# A minibinder against a cyanobacterial phosphoglycolate phosphatase

The starting design is a helical, 94-residue minibinder that rests its first, third and fifth helices against phosphoglycolate phosphatase from Cyanophyceae.

Target: MAIKVIIFDFDGTIADTYQAVVDITNGLSSEFGYKPLDEETLQLLKDLSSKDIVRKSEISLFKLSFLLRRVRKELGKQIQDLEPISGMPELLEKLKQHNYTLGIITSNAKENVMAFLQKRELEHLFDFVYSGATIFGKHRIINHVSKKYQFSKQEVMYVGDETRDIRSAQKSNVAVIAVTWGFNSNKILNQYQPDFLAEHPSDISHAVLKF

Starting design: MSEEEKLEAIVAELLELYENDGLGAVKAAIKRITKDQDEYNELVHLFVQGYVETHGATERKIRRMGRLFLDDPNDREEFLETMGVDRDEDDDDV

This is the structural model for those sequences.
Amino acid sequence: MAIKVIIFDFDGTIADTYQAVVDITNGLSSEFGYKPLDEETLQLLKDLSSKDIVRKSEISLFKLSFLLRRVRKELGKQIQDLEPISGMPELLEKLKQHNYTLGIITSNAKENVMAFLQKRELEHLFDFVYSGATIFGKHRIINHVSKKYQFSKQEVMYVGDETRDIRSAQKSNVAVIAVTWGFNSNKILNQYQPDFLAEHPSDISHAVLKF
Amino acid sequence: MSEEEKLEAIVAELLELYENDGLGAVKAAIKRITKDQDEYNELVHLFVQGYVETHGATERKIRRMGRLFLDDPNDREEFLETMGVDRDEDDDDV
Repeated sequence: MAIKVIIFDFDGTIADTYQAVVDITNGLSSEFGYKPLDEETLQLLKDLSSKDIVRKSEISLFKLSFLLRRVRKELGKQIQDLEPISGMPELLEKLKQHNYTLGIITSNAKENVMAFLQKRELEHLFDFVYSGATIFGKHRIINHVSKKYQFSKQEVMYVGDETRDIRSAQKSNVAVIAVTWGFNSNKILNQYQPDFLAEHPSDISHAVLKF
Repeated sequence: MSEEEKLEAIVAELLELYENDGLGAVKAAIKRITKDQDEYNELVHLFVQGYVETHGATERKIRRMGRLFLDDPNDREEFLETMGVDRDEDDDDV
């Protein structure tokens, strides 16, 4: 079955936001009552699912939810200064030249995504952006997009950097490429059995273009 | 008032409603004040998180709340994952 629609997560997949998120999170540590994350802890966190992170968190889940909202707000203040993942603009141009429908589904705020895409002159490459409104239901948005654009699930490829992306695609019965350059490590991404693993943006084109 | 402050105030009101009238009243209120399933699910997550912060809860209680608030099995799975609760088995504690 040929892929026709490629849906990307934003943070850690298209946009190189990891270090900014770490810096903001550490800057908020005293306000929210946790220790700043050192490099050793950050490496351990890359191997953890969302479930494991919640279980190991020093702060309550309620505070964590507000922390994540605050991080998104602070990220918006600097989003235009951040770069795309190296090789990603070239990949997106190539995919558009092959007439794929390209979209973004993300928990990041729409304003942040649009500011970044406009600054980097990438906005014209995307046919849709679903952002900010649904931090807990990416599978619902994947299902909505498939219905709206009248693609079968077999024609849709999801691309993300976290175990949640893999699980959301699996819940929607769509193929998933896990990328290793974002928030989760290769190790834990493999444990969730994505259809493909990409170590560089060019690996995505190999997975979807199939000659 | 920031959107974060508005959400926190809404959760505080829902927690008060729980104290006075129980979880059924909370479910009805969330349904009434949200425009679609995605907003509904988000507010359910925040309410349960605030509930746990205030009262504590066992994993069994959290699973029961998921069943009370969320009809879609996929929404329940995502809710449990977000709450850090194991979703590996049929653990209906009826």

Binder helices 1 and 3 meet the target helix bearing Phe62, Phe66 and Arg69. Helix 5 covers the target's Phe136 and offers acidic side chains to its His139 and Arg140.

Every verdict on binding comes from scoring a predicted interface, so structures and outcomes are computed, not measured. Each round edits the best design so far, called the template.

## The contact at Arg69

Q: Binder Leu7 rests against the target's Arg69. What does Leu7→Met do?

A: It scores below the template. The model cannot place the variant reliably, but branched leucine may fit better than flexible methionine.

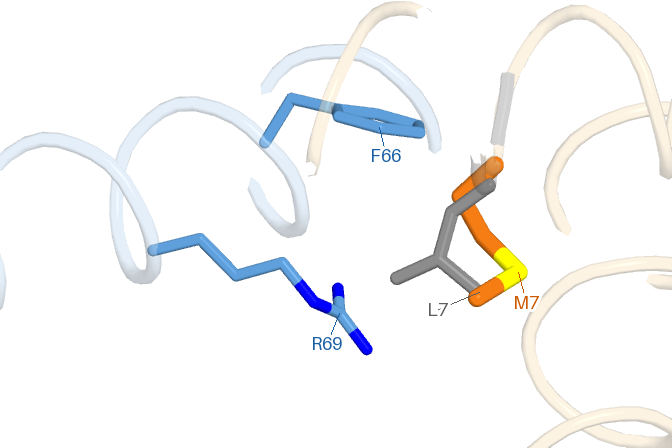
Leu7→Met is overlaid on the template's pose, with the old side chain gray, the new one orange, and target Phe66 and Arg69 blue. Throughout, dashed lines are the polar contacts of just the one model drawn; the text counts only contacts that most of the models share.

## Around Phe136, His139 and Arg140

Q: Binder Glu78 touches target Phe136 and hydrogen-bonds to His139 and the Gly137 backbone. How does Glu78→Phe fare?

A: Binding is less likely, by the model, and the pose is uncertain. A phenyl ring cannot keep those hydrogen bonds, which probably matters.

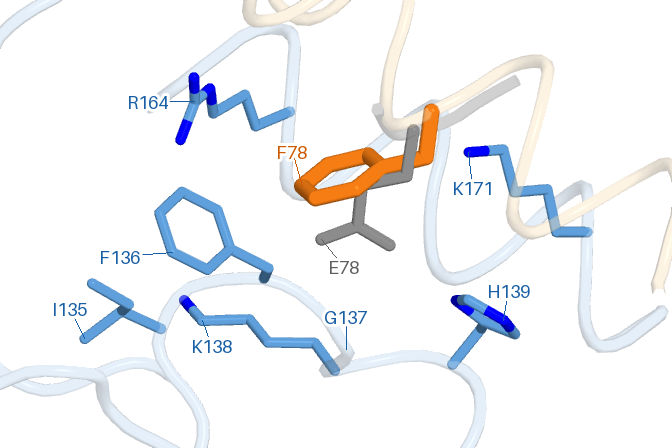
Glu78→Phe is overlaid on the template's pose near target Phe136, Gly137 and His139.

Q: Arg87, in a binder loop, lies near the target's similarly charged Arg167. What follows from Arg87→Tyr?

A: The variant roughly ties with the template, which stays. Tyr87 finds no lasting contact. Binder Glu77 gains a salt bridge to target Lys171 while binder Asp72 loses one to Arg140, perhaps an even trade.

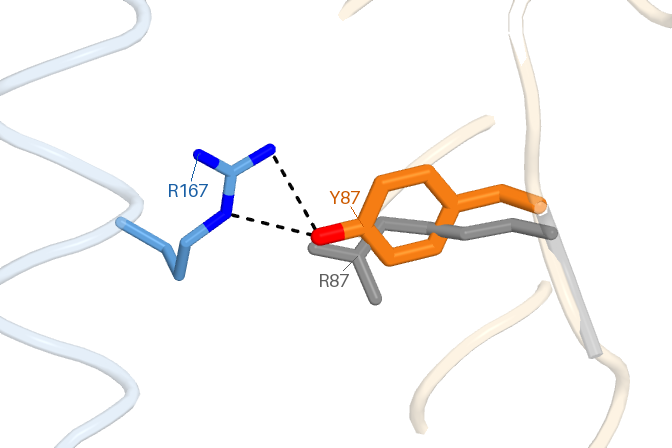
Arg87→Tyr is shown with target Arg167.

Q: Binder Asp75, on helix 5, hydrogen-bonds to target His139 and forms a salt bridge with Arg140. What about Asp75→Tyr?

A: It scores below the template, with no dependable pose. Losing the charge that pairs with Arg140 is a plausible cause.

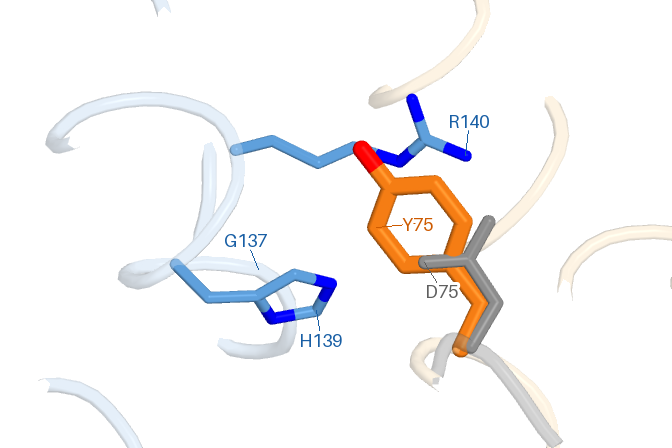
Asp75→Tyr is overlaid on the template's pose beside target His139 and Arg140.

Q: Glu78→Leu replaces the binder glutamate that meets target Phe136, Gly137 and His139. How does it compare?

A: This variant is less likely to bind, by the model. Its placement is unresolved, but the result suggests that hydrophobic contact cannot replace the carboxylate.

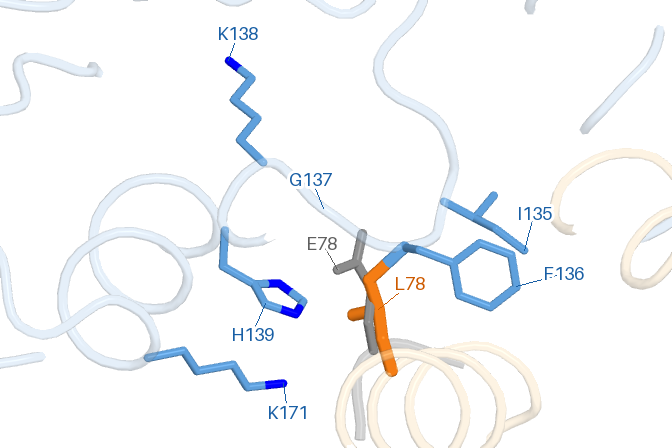
Glu78→Leu appears among target Phe136, Gly137 and His139.

Q: Binder Asp38, on helix 3, only grazes target Thr134 and Arg140. What does Asp38→Glu bring?

A: The design scores below the template and lacks a reliable pose. The charge is unchanged, and such faint contacts do not explain the drop.

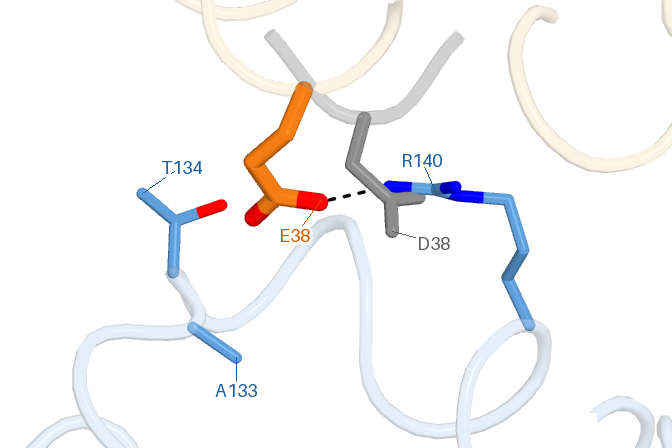
Asp38→Glu is shown near target Thr134 and Arg140.

Q: Glu78→Asp shortens the binder side chain facing target Phe136, Gly137 and His139. What is the outcome?

A: It scores above the template and replaces it. Asp78 keeps the Phe136 contact and the Gly137 hydrogen bond, loses His139 in this model, and adds a salt bridge to target Lys171. The shorter acid seems to position its charge better.

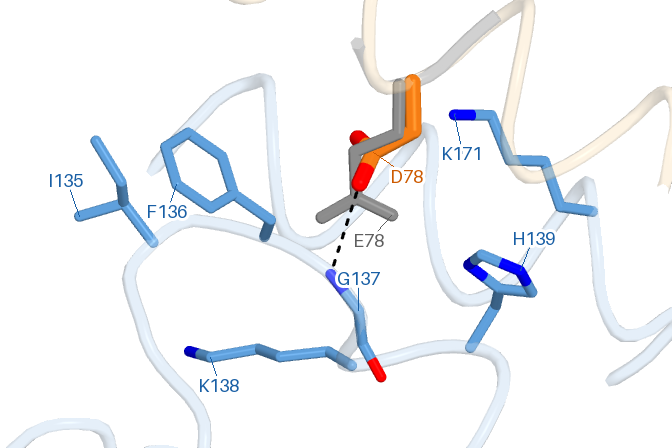
Glu78→Asp appears with target Phe136, Gly137, His139 and Lys171.

Q: Binder Glu81, on helix 5, brushes target Lys51, Arg167 and Lys171. How does Glu81→Asp fare?

A: It scores about level and is not kept. Asp81 brushes only Lys51. Binder Asn74 gains contact with target Lys171, while binder Glu53 loses its packing against Ser60. Position 81 may be too peripheral for length to matter.

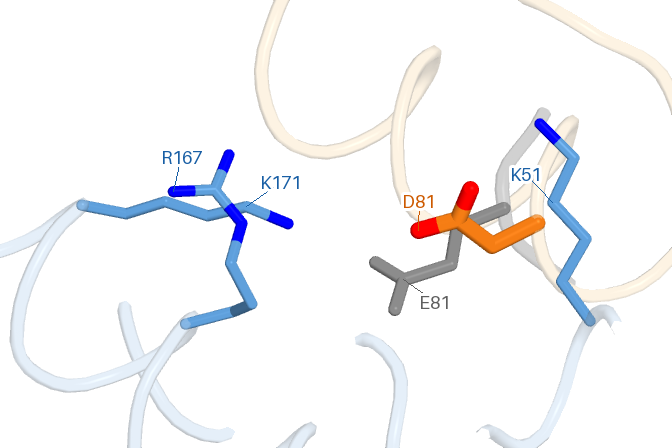
Glu81→Asp is shown with target Lys51, Arg167 and Lys171.

Q: Binder Asn74, also on helix 5, leans on target His139. What happens with Asn74→Asp?

A: Predicted binding hardly changes, and the template stays. Asp74 lies against target Arg140, and binder Glu81 pairs with Lys171. Losses elsewhere, including binder Asp72's salt bridge to Arg140, may offset this.

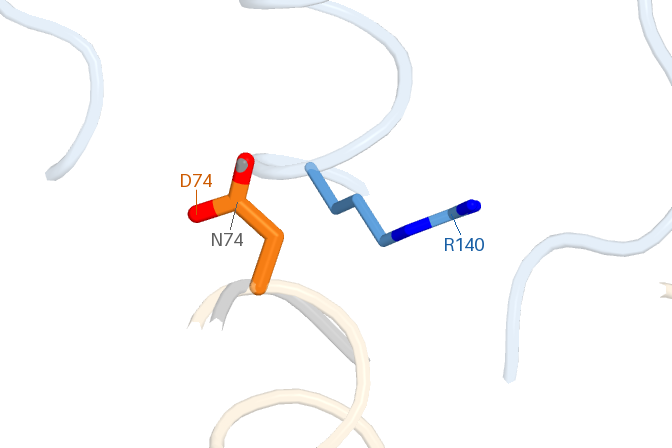
Asn74→Asp appears beside target Arg140, with the old binder overlaid on the new pose.

Q: Binder Asp78 engages target Phe136, Gly137 and Lys171. What does Asp78→Lys do?

A: Binding becomes far less likely, by the model, and no trustworthy pose emerges. Reversing the charge probably turns attraction to Lys171 into repulsion.

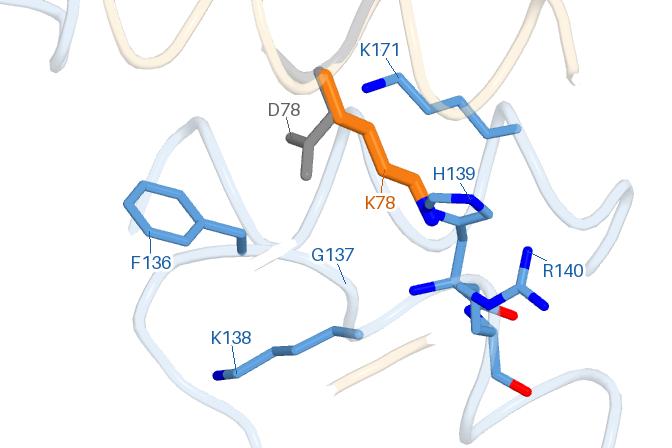
Asp78→Lys is overlaid on the template's pose near target Phe136, Gly137 and Lys171.

## Along the binder's helix 1

Q: Binder Glu4 sits against target Phe66. How does Glu4→Tyr compare?

A: It scores far below the template, and its placement is uncertain. A bulky, uncharged ring may be a poor match for the nearby target residues Arg69, Arg70 and Lys73.

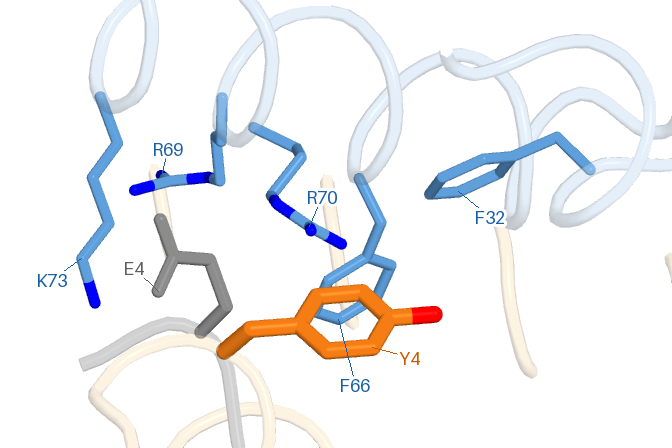
Glu4→Tyr is shown with target Phe66, Arg69, Arg70 and Lys73.

Q: Glu4→Asp changes the same binder contact with target Phe66. What results?

A: The variant scores far above the template and takes its place. Asp4 still touches Phe66 and adds a salt bridge to target Arg69, which the shorter acid probably meets at a better angle. Binder Asn74 and Glu81 also settle against target Lys171 and Lys51, respectively.

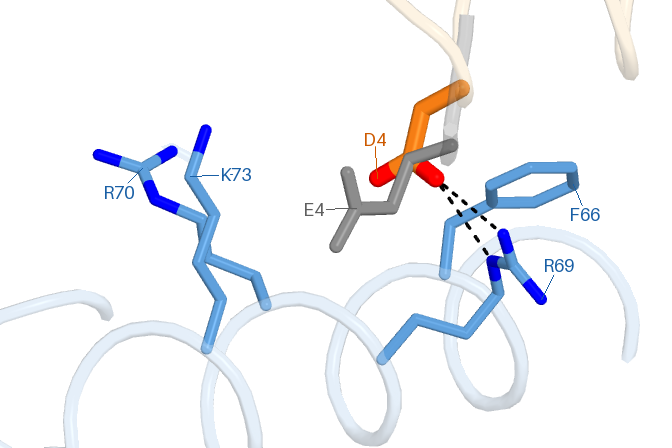
Glu4→Asp is shown with target Phe66, Arg69, Arg70 and Lys73.

Q: Binder Glu8 lies across target Phe62 and Phe66. What follows from Glu8→Lys?

A: By the model, this design is more likely to bind, and it becomes the template. Lys8 touches the same rings, so the contacts leave the gain unexplained. Lysine's long chain and positive charge may suit aromatic faces better.

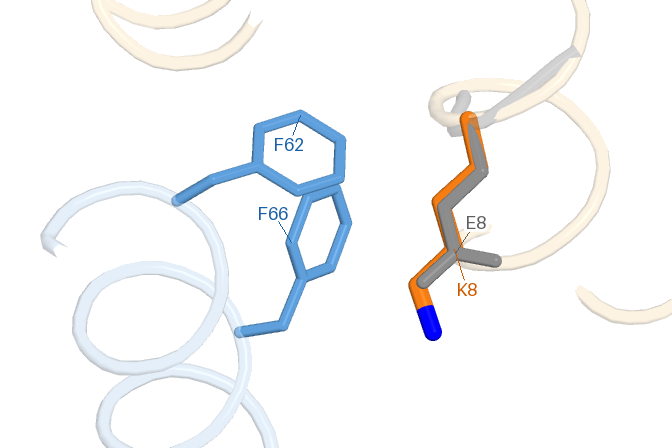
Glu8→Lys appears beside target Phe62 and Phe66.

Q: Binder Asn20 has no consistent contact with the target. What does Asn20→Lys do?

A: It scores about the same and is set aside. Lys20 also finds no partner, which may explain the tie. Binder Glu59 gains a salt bridge to target Arg55, while binder Asp78 loses its bond to Gly137.

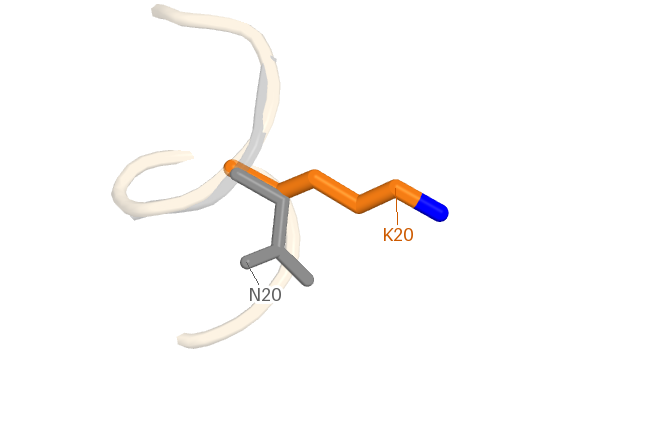
Asn20→Lys is shown with no target residue close enough to draw.

## The faces of helices 5 and 3

Q: Binder Asp78 now contacts target His139 as well as Phe136, Gly137 and Lys171. How does Asp78→Trp fare?

A: It scores below the template. Trp78 touches target Phe136, His139 and Ser168 and hydrogen-bonds to His139, but the Gly137 bond and its salt bridge to Lys171 are gone. Binder Glu81 pairs with Lys171 instead, apparently without making up the loss.

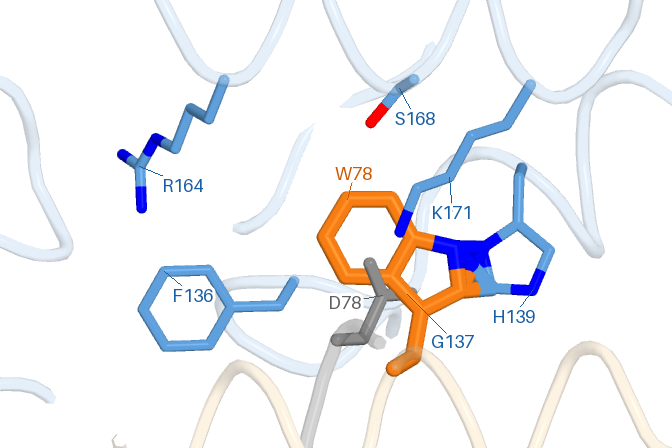
Asp78→Trp appears among target Phe136, His139, Ser168 and Lys171.

Q: Binder Gly50, on helix 3, just reaches target Phe62. What comes of Gly50→Ser?

A: Binding is about as likely, by the model, so the template stays. Ser50 presses against Phe62 while binder Glu53 loses that contact, so one may simply substitute for the other.

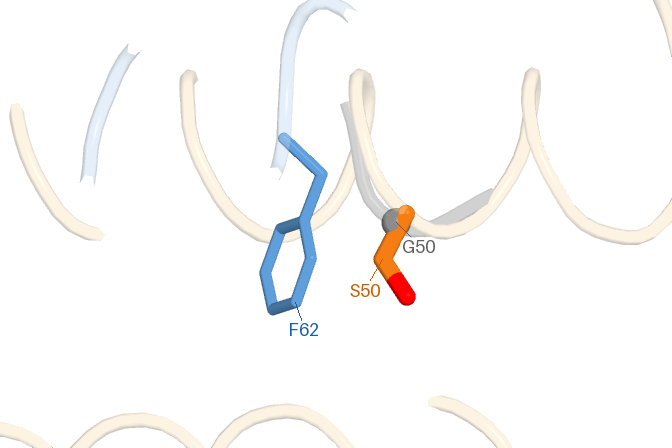
Gly50→Ser is shown beside target Phe62.

## The whole interface

The best design carries Glu4→Asp, Glu8→Lys and Glu78→Asp. It scores far above the start, with a confidently predicted interface.

Final design: MSEDEKLKAIVAELLELYENDGLGAVKAAIKRITKDQDEYNELVHLFVQGYVETHGATERKIRRMGRLFLDDPNDREDFLETMGVDRDEDDDDV

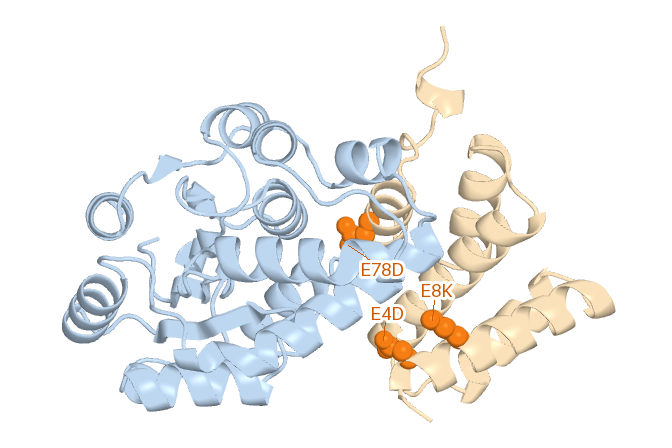
The final complex shows the target in pale blue, the binder in pale orange, and side chains that differ from the start as orange spheres.

The predictions favor short acids facing this target's basic residues: binder Asp4 at Arg69, Asp78 at Lys171 and the Gly137 backbone, and Asp38 and Asp75 at Arg140. Binder Glu42, Asp72, Glu77 and Asp86 add modelled salt bridges, though no edit tests them.

The target's Phe62 and Phe66 appear to want aliphatic cover, supplied by binder Leu7, Val11, Leu46 and the chain of Lys8, while binder His45 lies against Phe136. The edits tried at binder positions 20, 50, 74, 81 and 87 make little difference. The predictions argue against tyrosine at 4 or 75, methionine at 7, glutamate at 38, and hydrophobic, aromatic or positive side chains at 78.